# Reshaping a minibinder against an outer membrane barrel

The target is an outer membrane protein beta-barrel domain-containing protein from Flavobacteriaceae. The binding site spans a largely hydrophobic stretch of its strands and the loops beside them.

Target sequence: MKKITSLLLLCSLFIFQNSKAQNQPGDLVDDILLIADQFAKPAASAAAYQANSGWFSSAIALDKWEFEISANGNALFVPKSEQSFTVSNNNFKVLRIKNSTTGIVPTAFGKRSDVVYEGEILGQEFEFDAIEGIDKSVVIHPFVQLAVGLPYETEFAMRYAPEITIGEVAVSTVGFGLKHNLSQYFRFNDPDRDLQLAVSGAYNIFDVGYSFQPVDIKIATLDVIDVDANLWMAKALASKKYGNFEVFGGLGATNSNYDYIMGGSGSGLADVNNALLRIGDSQTQFKGDIGFNLYYDWFKFSTMITAGKFFNLNMGLHFRI

The binder is a 63-residue miniprotein with two helices.

Starting sequence: LLEYVIKGIALFLKVVEAAENEDDDMDDEEAMAEVRDEHFEFLFEALEAMKEQDREERRRRHQ

All structures and outcomes here are computed rather than measured, and real binding may differ. Each round mutates the binder and compares it with the template, the best design so far.

## Round 1: Glu41Gln

Problem: The binder's Glu41, on helix 2, has no lasting contact with the target. Which way does Glu41Gln shift affinity?

Solution: Neither way; predicted affinity is about unchanged, and the template stays. Gln41 finds no steady partner either, so the charge here probably matters little.

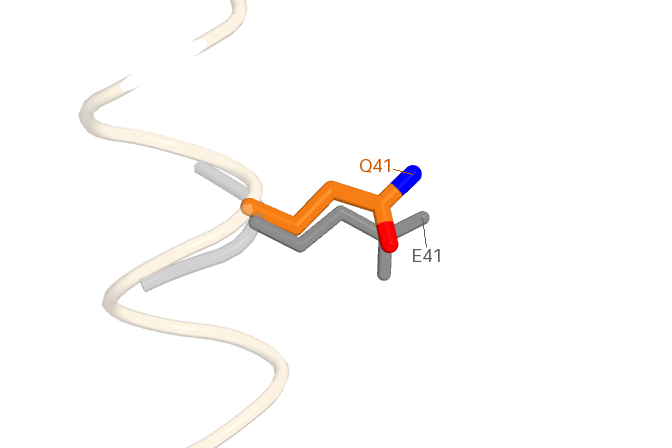
Glu41Gln, with the old side chain gray and the new one orange; target residues, blue in other close-ups, are too distant to appear. In every panel, a dashed line is a polar contact in that particular model; the description keeps to bonds found in a majority of the models.

## Round 2: Val35Met and Leu43Phe

Problem: On helix 2, Val35 touches the target's Phe77, and Leu43 meets its Ile290 and Phe292. Do Val35Met and Leu43Phe compromise binding?

Solution: No, the pair is predicted to match the template, which stays. Both larger residues keep those partners, and Phe43 adds target Gly291. Contacts elsewhere come and go, and the extra bulk seems to bring no net benefit.

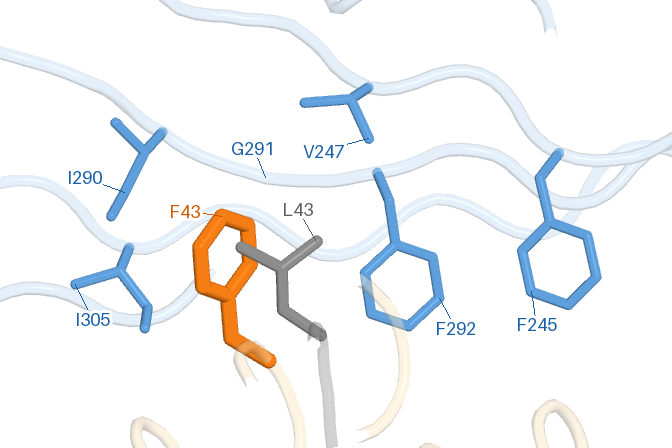
Leu43Phe beside target residues including Ile290, Gly291 and Phe292.

## Round 3: Phe42Ile

Problem: Phe42, on helix 2, rests against the target's Phe292. Does the Phe42Ile variant bind more tightly or more loosely than the template?

Solution: Far more tightly, by prediction, and it becomes the template. Ile42 still touches target Phe292. Elsewhere, binder Ile9 gains target Met315, binder Leu11 moves to target Leu313, and binder Met26 reaches target Phe77, although a salt bridge and a hydrogen bond are lost. The smaller, branched side chain may let both helices settle better against the strands.

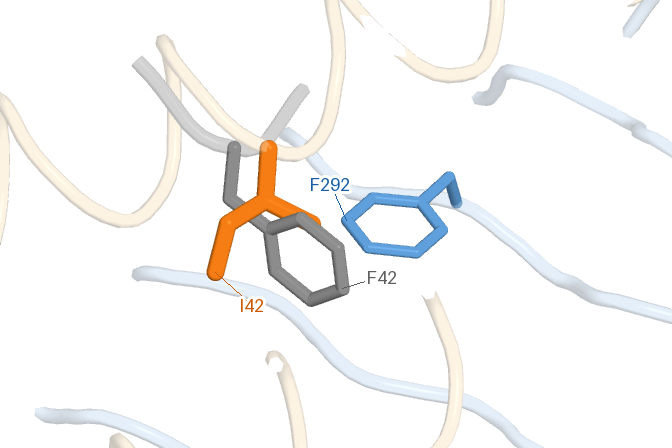
Phe42Ile next to the target's Phe292.

## Round 4: Met32Gln

Problem: Met32, on helix 2, lies against the target's Phe77, Pro79 and Phe311. Would the Met32Gln variant bind less well?

Solution: No, it is expected to bind about as well, and the template stays. Gln32 loses the proline but keeps both rings, perhaps because glutamine is long enough to cover similar ground.

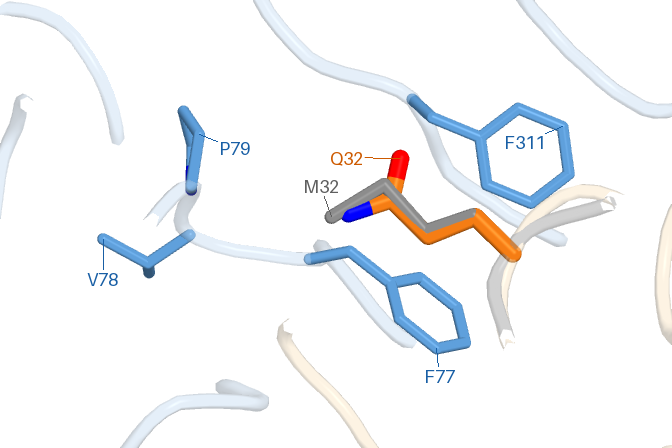
Met32Gln with the target's Phe77, Val78, Pro79 and Phe311.

## Round 5: Met32Gln and His39Tyr

Problem: Met32 has those same partners, while His39, further along helix 2, hydrogen-bonds to the target's Thr303 and touches its Phe292, Met304 and Ile305. Which way do Met32Gln and His39Tyr together move affinity?

Solution: Neither way in the model, so neither is kept. Gln32 again loses target Pro79. Tyr39 retains histidine's neighbors, adds target Leu313, and hydrogen-bonds to the backbone of target Thr303 and Met304. Either polar ring appears to suit this spot.

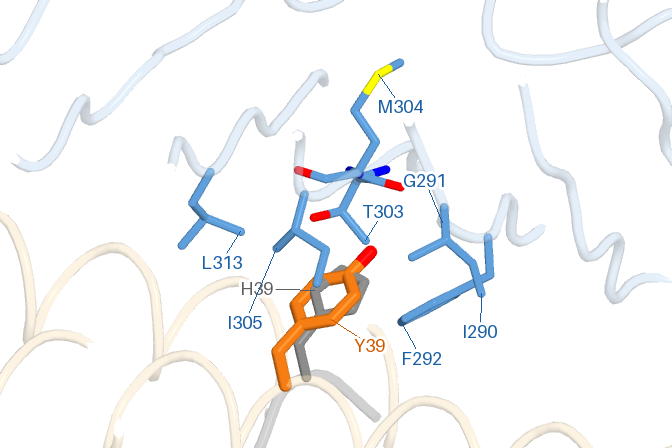
His39Tyr among target residues including Thr303, Met304 and Leu313.

## Round 6: Leu1Met and Asp28Val

Problem: Leu1, at the binder's tip, touches the target's Asn244 and Leu294. Asp28, on helix 2, has no steady partner in this template. Do Leu1Met and Asp28Val compromise binding?

Solution: No, they are a predicted improvement, and both enter the template. Met1 lies against target Phe245, Leu294 and Tyr296, with a hydrogen bond from its backbone to that tyrosine. Val28 nestles against target Phe77, Val78, Pro79 and Ser137. Better packing at either position could explain the gain, as could removing the charge, and this round cannot divide the credit.

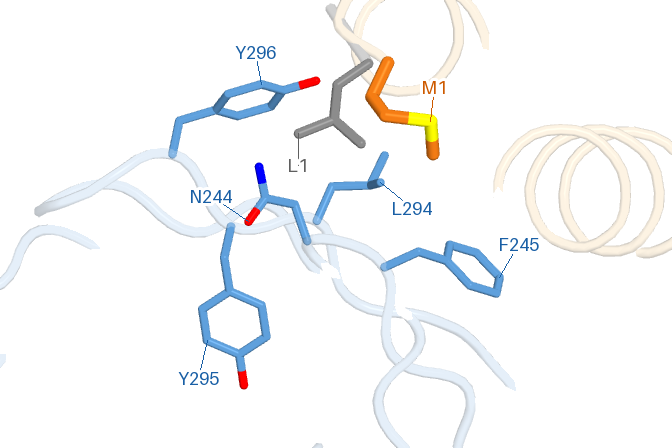
Leu1Met near target residues including Phe245, Leu294 and Tyr296.

## Round 7: Val28Ser

Problem: The binder's Val28 now covers the target's Phe77, Val78, Pro79 and Ser137. Does Val28Ser make binding tighter or looser?

Solution: Neither; modelled binding is similar, and valine stays. Ser28 trades that packing for a hydrogen bond to the backbone of target Val78, while binder Asp27 forms a salt bridge with target Lys80. These polar contacts may compensate, so a hydrophobic side chain seems optional here.

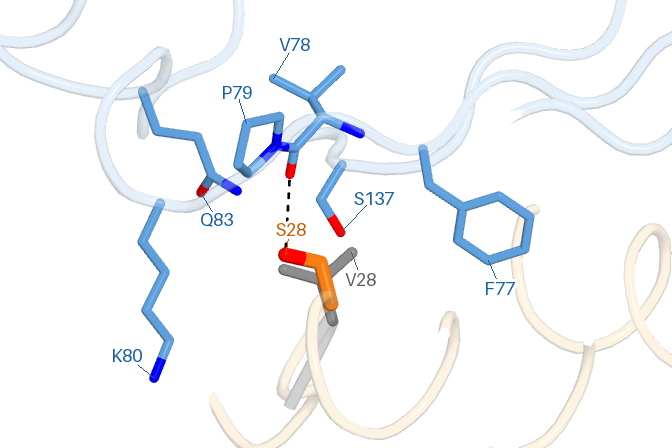
Val28Ser with target residues including Phe77, Val78, Pro79 and Ser137.

## Round 8: Met32Phe

Problem: The binder's Met32 still touches the target's Phe77, Pro79 and Phe311. Would the Met32Phe variant bind less well?

Solution: No, about as well by prediction, and the template stays. Like glutamine, Phe32 keeps both target rings and loses the proline. An aromatic partner apparently offers them no advantage.

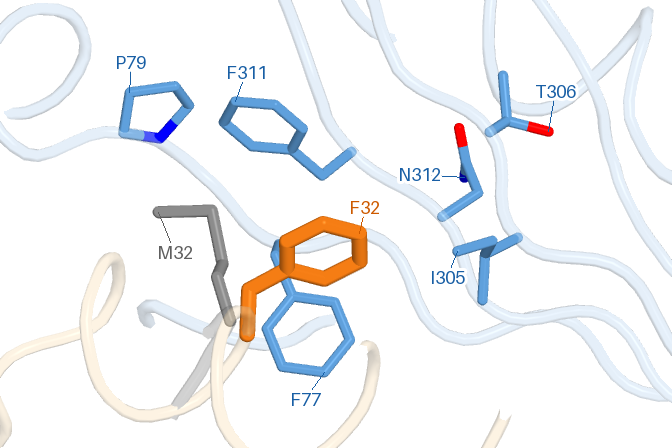
Met32Phe amid target residues including Phe77, Pro79 and Phe311.

## Round 9: Met32Gln

Problem: The template has gained Met1 and Val28 since glutamine was last tried, but its Met32 meets the same three target residues. Which way does Met32Gln shift affinity now?

Solution: Neither way; computed affinity holds, and methionine stays. Gln32 again keeps target Phe77 and Phe311, suggesting that its contact with target Pro79 is dispensable.

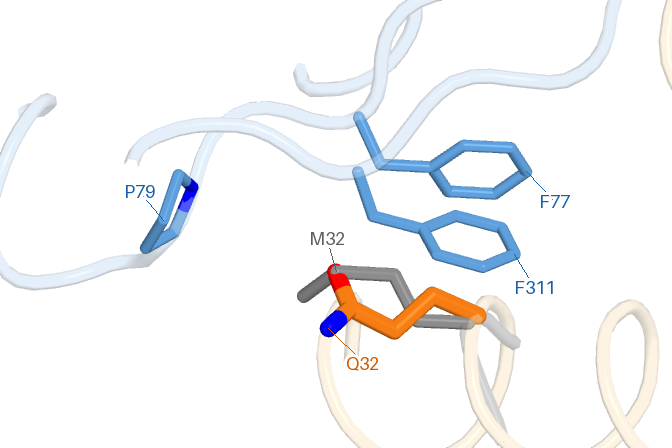
Met32Gln beside the target's Phe77, Pro79 and Phe311.

## Round 10: Glu29Asp and Arg36Thr

Problem: On helix 2, Glu29 hydrogen-bonds to the backbone of target Lys80, and Arg36 leans on target Phe311. Do Glu29Asp and Arg36Thr compromise binding?

Solution: No, they are expected to match the template and are not carried forward. The shorter Asp29 loses steady contact, while Thr36 touches target Ile305 instead. The original contacts may contribute little, or the changes may offset each other.

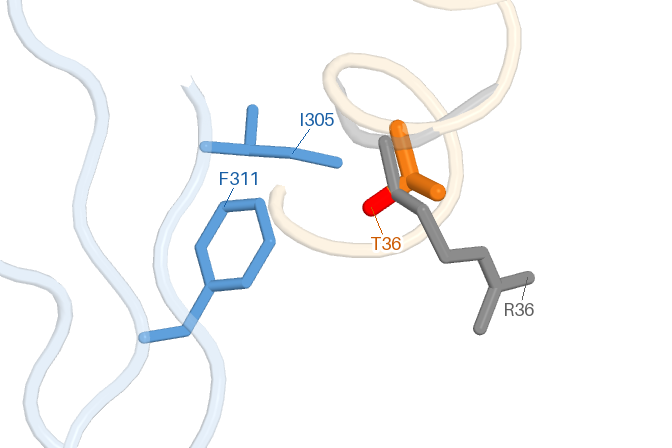
Arg36Thr with the target's Ile305 and Phe311.

## Round 11: Leu43Lys

Problem: The binder's Leu43 now sits on the target's Val247, Gly291 and Phe292. Does the Leu43Lys variant bind more tightly or more loosely?

Solution: Neither; predicted binding is comparable, and leucine stays. Lys43 keeps target Val247 and Phe292, plausibly using the hydrocarbon part of its side chain as a substitute for leucine.

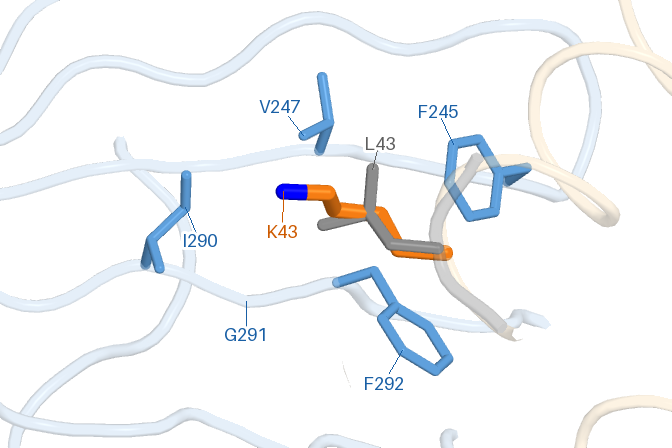
Leu43Lys against target residues including Val247 and Phe292.

## Round 12: Met50Gly

Problem: Met50, late in helix 2, presses on the target's Tyr242 and Phe245. Would the Met50Gly variant bind less well?

Solution: No, it is predicted to bind better and becomes the template. Gly50 only grazes target Tyr242, Gly243 and Phe245. However, binder Gln53 now hydrogen-bonds to the backbone of target Asn244, and binder Leu43 reaches target Phe245. Glycine usually destabilizes helices, but removing the side chain may let this one approach the target's loop.

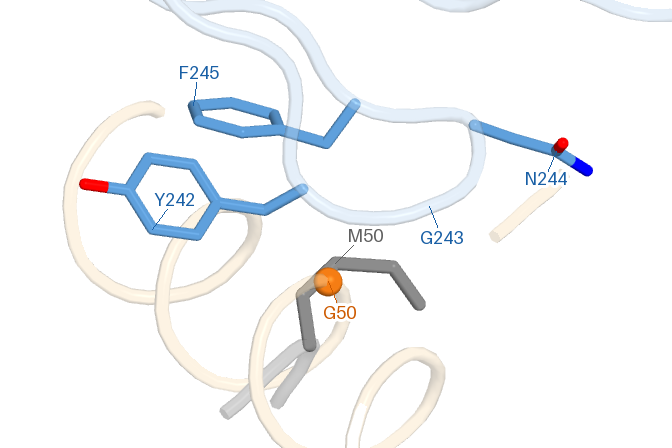
Met50Gly beside the target's Tyr242, Gly243, Asn244 and Phe245.

## Round 13: Leu2Trp

Problem: Leu2, on helix 1, hydrogen-bonds through its backbone to the target's Tyr296. Which way does Leu2Trp shift affinity?

Solution: Neither way, by prediction, and the template stays. Trp2 makes the same bond and gains no partner, probably because the contact relies on the backbone alone.

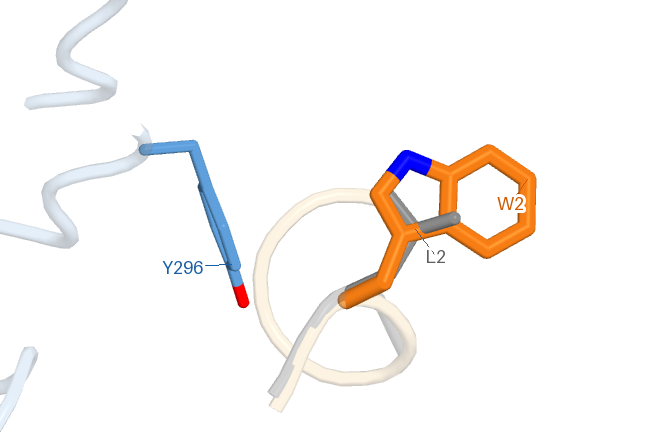
Leu2Trp near the target's Tyr296.

## Round 14: Ala46Trp

Problem: Ala46, on helix 2, sits against the target's Phe245. Does Ala46Trp compromise binding?

Solution: Yes, predicted binding weakens, so alanine stays. Trp46 keeps that partner and adds target Phe292, Asn293, Leu294 and Phe301. Meanwhile, binder Val35 loses target Phe77, and binder Leu43 loses target Phe245 and Gly291. Despite some gains elsewhere, the bulky ring may disturb how helix 2 is seated.

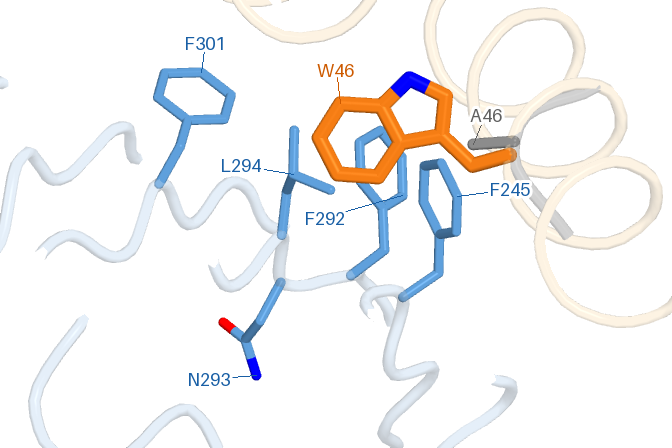
Ala46Trp among the target's Phe245, Phe292, Asn293, Leu294 and Phe301.

## What this target wants

The best design carries Leu1Met, Asp28Val, Phe42Ile and Met50Gly, and is predicted to bind far better than the start, with a confidently modelled interface.

Final sequence: MLEYVIKGIALFLKVVEAAENEDDDMDVEEAMAEVRDEHFEILFEALEAGKEQDREERRRRHQ

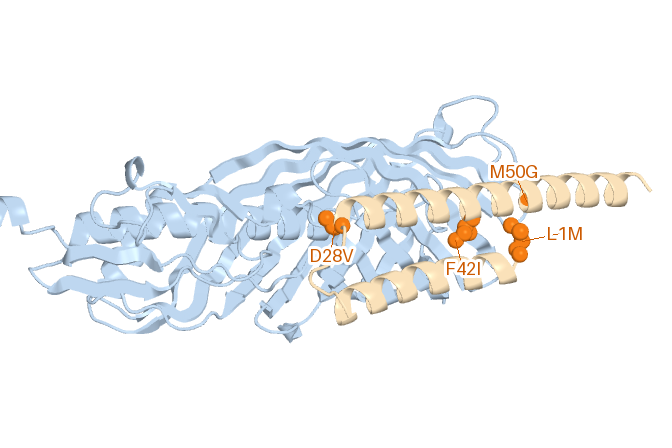
The final complex, with the target pale blue, the binder pale orange and the side chains that differ from the start as orange spheres.

The predictions favor a hydrophobic face spread over both helices. Binder Val5, Ile9 and Phe12 cover the region around target Phe301 and Met315, while binder Val35, Phe40 and Leu47 meet target Phe77, Ile305 and Phe245, respectively. In the loop, binder Asp24 forms a salt bridge with target Lys111, though no mutation tests its worth.

Along helix 2, the predictions favor modest size: isoleucine over phenylalanine at 42, alanine over tryptophan at 46, and glycine over methionine at 50. They also favor Met1 together with valine or serine at 28. Other binder positions are more forgiving: 32 accepts methionine, glutamine or phenylalanine, 39 either polar ring tried, and 43 even lysine. The thing to avoid, in these models, is extra bulk at 42, 46 and 50, even when the larger side chain touches more of the target.